# Nanobody variants against a bacterial URO-D domain protein

The target was a bacterial uroporphyrinogen decarboxylase (URO-D) domain-containing protein.

Target sequence: MAGDVYRPSGFWCPFFHYVADFFGMENYFVKMYTHPEVVHAVTRHVVDFHLEANRRFFAAAGDEIDAYFFGNDFGTQRGLLISREMMAEFIFPYFRQLTALAHESGYHVILHSCGSIYDVIPDLIDMGVDALHPLQARAANMEAERLAADFGGELAFIGGIDTQDLLVNGKPDDISADVERIKRLLGPRLVVSPSHEAVLPNVSPRNLLAMAQAARR

Starting nanobody (numbered sequentially, not by an antibody scheme): EVQLVESGGGVVQPGGSLRLSCAASGFTFSKRNMSWVRQAPGKGPEWVSYIYYDGSLTRYADSVKGRFTISRDNSKNTLYLQMNSLRPEDTALYYCAKPTYRDYLGLFDLSSQGTLVTVSS

Nothing was measured experimentally; all structures and binding effects were computational predictions.

## 1. Thr28→Asn

The first swap replaced binder Thr28, which only grazed target Ala149 and Asp150. The variant outperformed the starting design in silico and became the reference, the best design so far, on which the next variant was built.

Asn28 formed a hydrogen bond to the backbone of target Asp150. Asparagine carries its polar group farther from the main chain than threonine does, which probably brought that partner within reach.

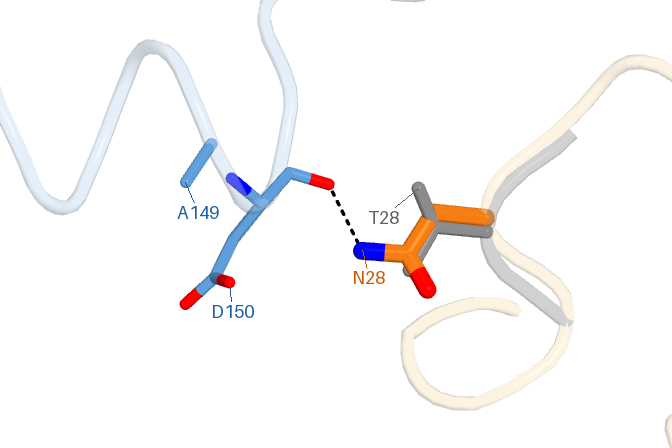
Thr28→Asn beside target Ala149 and Asp150, with the old side chain in gray, the new one in orange and target residues in blue. In every panel, a dashed line is a polar contact in that particular model; the text goes by what most predictions agree on, which may be fewer bonds.

## 2. Tyr101→Trp

Binder Tyr101 lay against target Ala100, His103 and Met127, and its backbone was hydrogen-bonded to that of target Asp126. With tryptophan there, the nanobody was predicted to bind more tightly, and the swap was carried forward.

Trp101 kept those contacts and also reached target Glu104 and Gly128, while binder Tyr104 gained contact with target Ala100. The larger indole ring likely covered more of this helical surface and the adjoining loop.

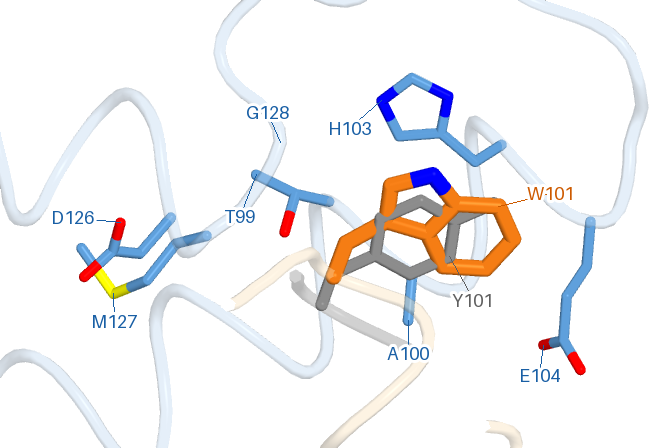
Tyr101→Trp among target Ala100, His103, Glu104, Asp126, Met127 and Gly128.

## 3. Trp101→Gln

Glutamine replaced binder Trp101, whose ring spanned target Ala100, His103, Glu104, Met127 and Gly128. This variant underperformed the reference in silico, so tryptophan stayed.

Gln101 retained the backbone bond to target Asp126, still touched Ala100 and Met127, and hydrogen-bonded to His103, but no longer reached Glu104 or Gly128. Binder Tyr104 and Leu105 also lost contact with target Ala100 and Glu104, respectively. The new hydrogen bond apparently could not make up for the lost packing.

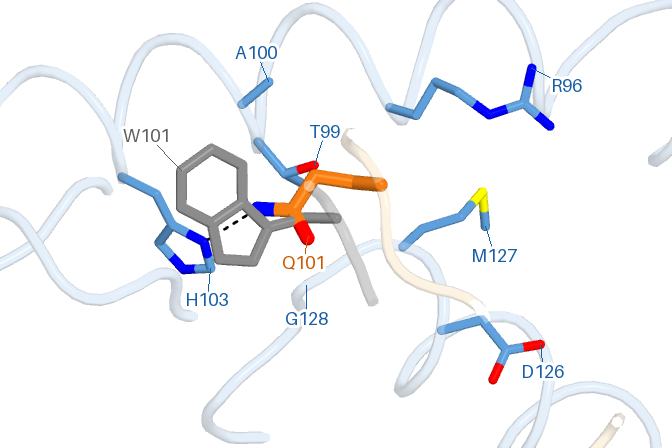
Trp101→Gln with target Ala100, His103, Asp126, Met127 and Gly128.

## 4. Tyr53→His

In the reference, binder Tyr53 hydrogen-bonded to target Arg84 and rested on target Pro122. The histidine variant was predicted to bind more weakly and was set aside.

His53 preserved the proline contact but not the bond to the arginine. The smaller ring could still provide a flat surface, but probably lacked the reach of the tyrosine hydroxyl.

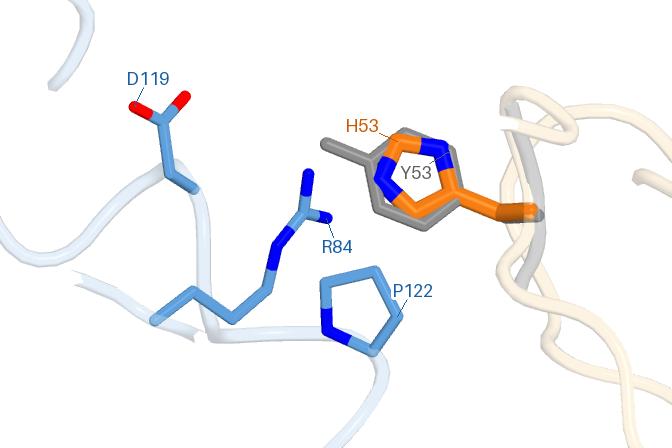
Tyr53→His near target Arg84, Asp119 and Pro122.

## 5. Asn33→Pro

Binder Asn33 made hydrogen bonds to target Asp123 and Asp126 and sat closely against the latter. With proline in its place, the design was predicted to bind far worse, and the reference stood.

No reliable bound structure emerged, so new contacts could not be assigned. Proline cannot donate hydrogen bonds to the aspartates, and its ring restricts the backbone; either property could have contributed.

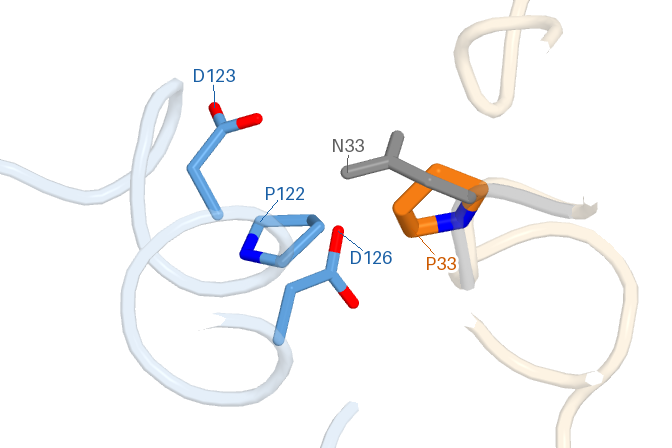
Asn33→Pro laid onto the reference pose, with target Pro122, Asp123 and Asp126.

## 6. Asn33→His

Histidine was tried next in place of binder Asn33, the residue bridging target Asp123 and Asp126. Predicted binding was weaker than for the reference, and asparagine was retained.

His33 touched target Pro122, Asp123 and Asp126, but hydrogen-bonded only to Asp123. The compact amide seemed better shaped than the ring to bond with both aspartates, and the extra surface contact did not appear to compensate.

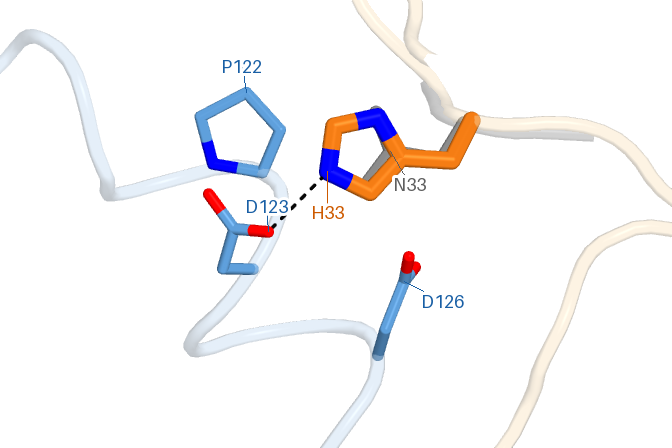
Asn33→His beside target Pro122, Asp123 and Asp126.

## 7. Tyr50→Phe

This swap removed the hydroxyl of binder Tyr50, which was hydrogen-bonded to target Asp123. The variant performed about the same as the reference in silico and was not adopted.

Phe50 lost the bond and only brushed target Asp126. The hydroxyl may have offered little net benefit, as can happen when water is an equally good partner for the groups involved.

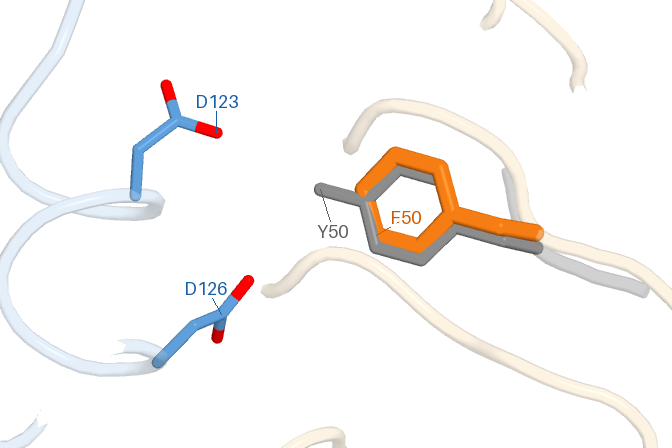
Tyr50→Phe with target Asp123 and Asp126.

## 8. Arg32→Met

Binder Arg32 formed salt bridges with target Asp126 and Glu154. The methionine variant underperformed the reference in silico by a wide margin and was dropped.

The complex could not be modelled with confidence. Methionine is long and flexible like arginine but uncharged, so the likely cause was the loss of a positive partner for these acidic residues.

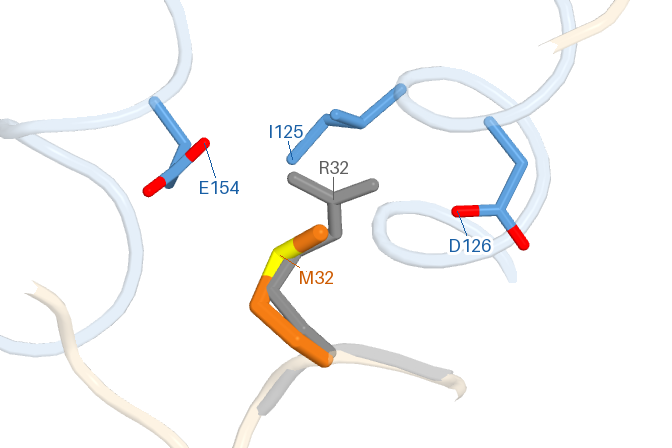
Arg32→Met laid onto the reference pose, with target Ile125, Asp126 and Glu154.

## 9. Trp101→Phe

Phenylalanine took the place of binder Trp101, which covered target Ala100, His103, Glu104, Met127 and Gly128. The resulting design was predicted to bind worse, leaving the reference unchanged.

Phe101 kept the backbone bond to target Asp126 and touched Ala100, His103 and Met127, as the original tyrosine had. It missed target Glu104 and Gly128, and binder Leu105 lost its contact with that glutamate. With tyrosine, glutamine and phenylalanine all behind tryptophan, the breadth of the ring seemed to matter beyond aromatic character alone.

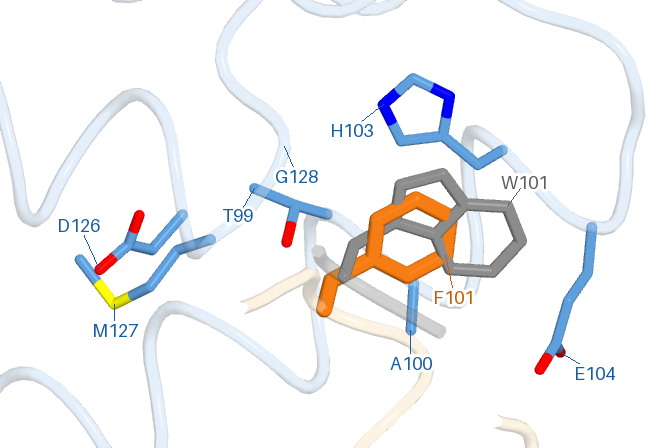
Trp101→Phe among target Ala100, His103, Glu104, Asp126, Met127 and Gly128.

## 10. Lys31→Tyr

Binder Lys31 hydrogen-bonded to target Tyr118 and ran alongside target Asp150 and Phe151. Swapping it for tyrosine gave weaker predicted binding, so lysine remained.

Tyr31 still met target Asp150 and Phe151, but the bond to Tyr118 was gone. A flexible chain ending in an amine probably suited that geometry better, and its positive charge may also have helped near the aspartate.

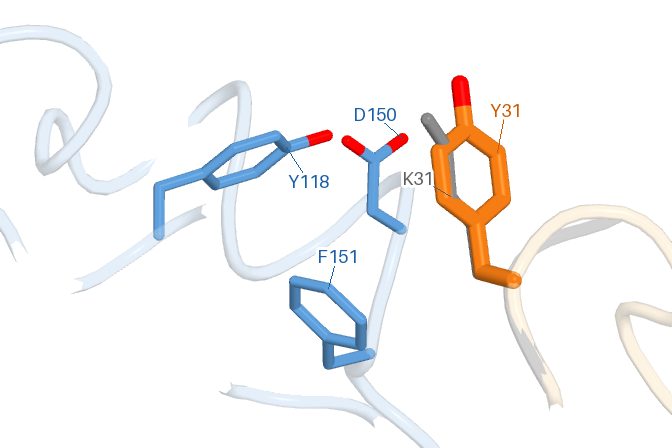
Lys31→Tyr near target Tyr118, Asp150 and Phe151.

## 11. Tyr104→Leu

Binder Tyr104 lay along a target helix, touching Arg96, Gln97 and Ala100. In silico, the leucine variant underperformed the reference, and it was not kept.

Leu104 held on to target Arg96 and Gln97 but lost Ala100. The shorter, branched side chain presumably covered less of the helix than the flat ring had.

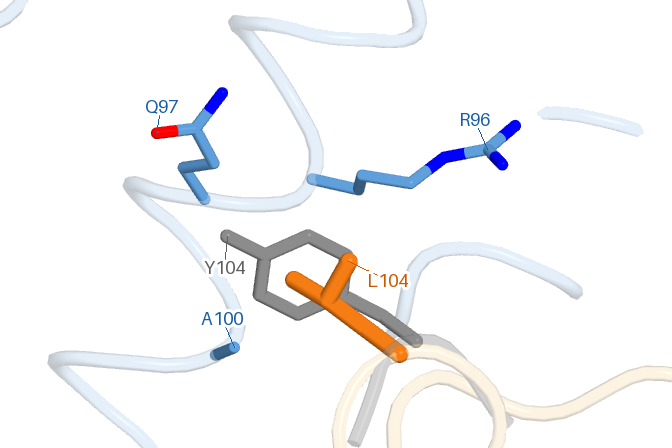
Tyr104→Leu against target Arg96, Gln97 and Ala100.

## 12. Arg32→Trp

Tryptophan replaced binder Arg32, the salt-bridge partner of target Asp126 and Glu154. The variant was predicted to bind much more weakly than the reference and was discarded.

No trustworthy placement on the target was found. An indole can donate a hydrogen bond but cannot balance negative charge, and its rigid bulk may have been a further obstacle.

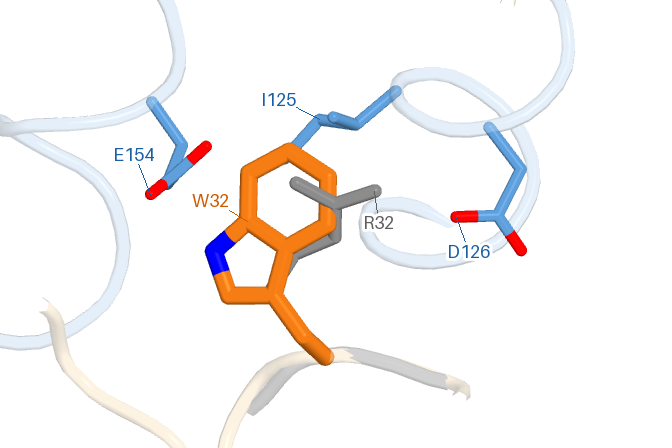
Arg32→Trp laid onto the reference pose, with target Ile125, Asp126 and Glu154.

## 13. Arg32→Tyr

Binder Arg32, still paired with target Asp126 and Glu154, was next changed to tyrosine. Predicted binding was far worse, and the reference kept its arginine.

The bound arrangement was again uncertain. Methionine, tryptophan and tyrosine differ in shape and polarity but are all neutral, which pointed to the missing salt bridges as the shared cause.

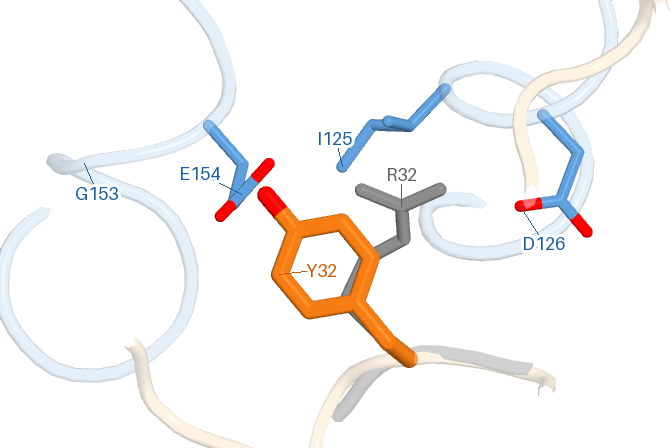
Arg32→Tyr laid onto the reference pose, with target Ile125, Asp126, Gly153 and Glu154.

## 14. Ser56→Tyr

Binder Ser56 made a hydrogen bond to target Arg84. The tyrosine variant was predicted to bind better and became the new reference, with Asn28 and Trp101 still in place.

Tyr56 leaned against target Arg84 instead of hydrogen-bonding to it, and binder Tyr52 gained contact with target Asp123. Aromatic rings often lie favorably along arginine side chains. That broader contact, perhaps helped by the neighboring gain, likely outweighed the lost bond.

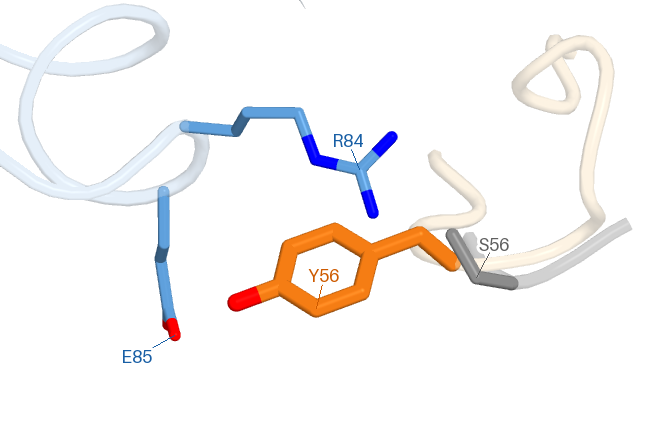
Ser56→Tyr beside target Arg84 and Glu85.

## 15. Thr100→Gly

This swap removed the side chain of binder Thr100, which had only marginal contact with target Asp126. Predicted binding was essentially unchanged, and threonine stayed in the reference.

Gly100 skimmed the same aspartate, while binder Trp101 lost contact with target Met127. The threonine side chain appeared to contribute little to the interface.

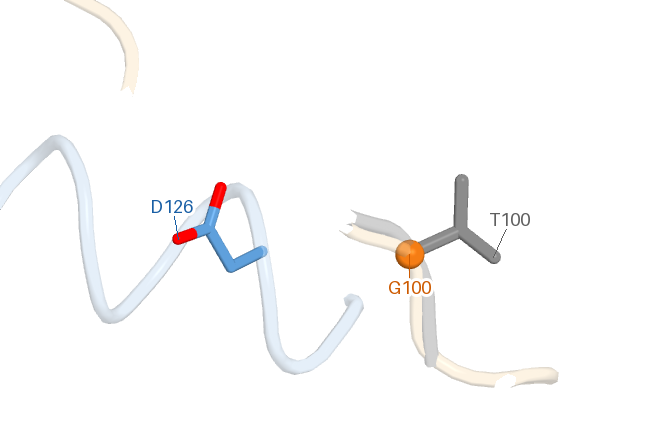
Thr100→Gly next to target Asp126.

## 16. Leu105→Tyr

Binder Leu105 rested against target Glu104. With tyrosine there, the variant came out about level with the reference in silico and was not carried forward.

Tyr105 touched target Ala100 and Glu104 and hydrogen-bonded to the glutamate, but binder Trp101 lost contact with target Met127. Gains and losses may have cancelled, although the same loss had no evident cost in the previous variant. The contacts did not fully explain the result.

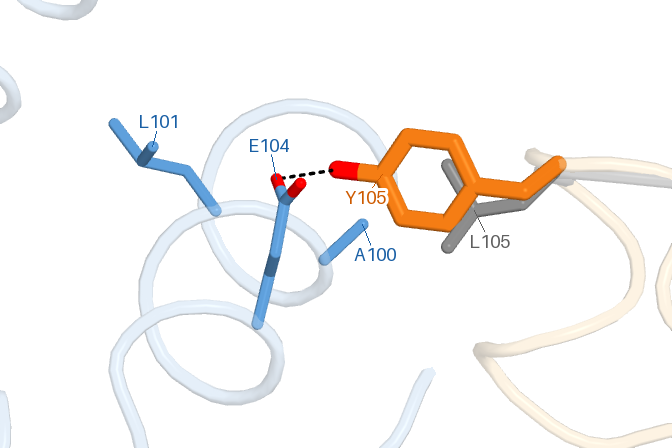
Leu105→Tyr with target Ala100, Leu101 and Glu104.

## 17. Leu107→Arg

Arginine replaced binder Leu107, which had no persistent contact with the target. The variant was predicted to bind about as well as the reference, which was left as it was.

Arg107 formed a salt bridge with target Glu104. At the edge of an interface, the cost of displacing water and restraining a long side chain can offset such an attraction, and that may have happened here.

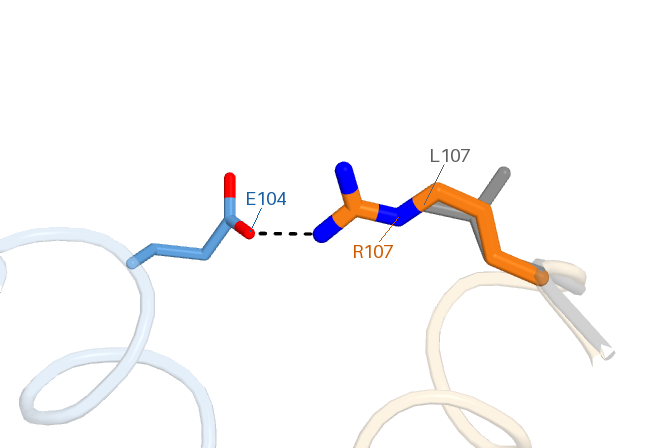
Leu107→Arg near target Glu104.

## 18. Asn33→Pro

The proline swap was repeated on the reference that now carried Tyr56, where binder Asn33 still hydrogen-bonded to target Asp123 and Asp126. Once more the variant heavily underperformed in silico and was rejected.

As before, there was no dependable model of the complex. The change at binder position 56 evidently did not make up for the missing amide or for any distortion that proline imposed.

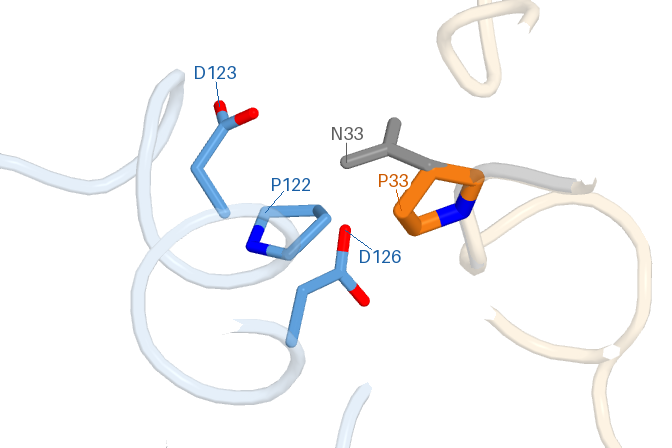
Asn33→Pro laid onto the reference pose, beside target Pro122, Asp123 and Asp126.

## The resulting design

The best design overall carried Thr28→Asn + Tyr101→Trp + Ser56→Tyr. It was predicted to bind far better than the starting nanobody, and its interface was modelled with confidence.

Final sequence: EVQLVESGGGVVQPGGSLRLSCAASGFNFSKRNMSWVRQAPGKGPEWVSYIYYDGYLTRYADSVKGRFTISRDNSKNTLYLQMNSLRPEDTALYYCAKPTWRDYLGLFDLSSQGTLVTVSS

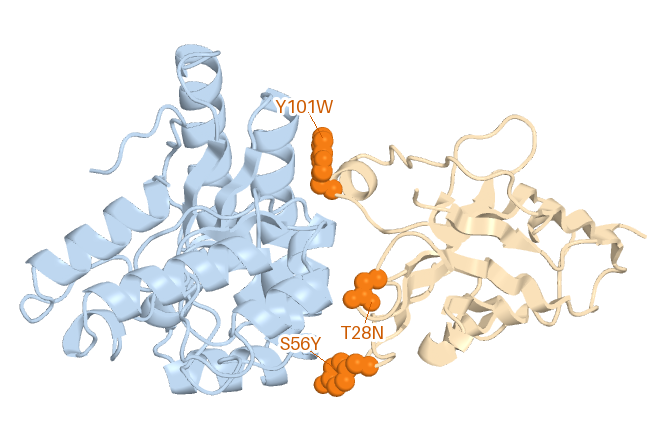
The whole final complex, with the target in pale blue, the binder in pale orange and the side chains from Thr28→Asn + Tyr101→Trp + Ser56→Tyr as orange spheres.

## What the predictions favored against this target

At the acidic center of the site, the predictions favored positive charge and well-placed hydrogen-bond donors. Binder Arg32 paired with target Asp126 and Glu154, and the small amide of binder Asn33 bridged target Asp123 and Asp126. Nearby, lysine was preferred to tyrosine at binder position 31, where it bonded to target Tyr118, and asparagine to threonine at position 28, where it reached the backbone of target Asp150.

Around that center, the predictions favored large aromatic side chains. Binder Trp101 spread over the target patch around Ala100, His103 and Met127, with binder Tyr104 continuing along the helix to target Arg96. Binder Tyr53 and Tyr56 engaged target Arg84, the first by a hydrogen bond and the second by packing. The final model also had salt bridges from binder Asp54 to target Arg84 and from binder Lys98 to target Glu154, but no variant tested them.

The swaps most strongly disfavored in silico were neutral residues at binder position 32 and proline at 33. Histidine at 33 and smaller side chains at 53, 101 and 104 also weakened predicted binding. Positions 50, 100, 105 and 107 tolerated the swaps tried, and new polar bonds to target Glu104 brought no clear predicted gain, so an added contact was not enough on its own to favor a swap.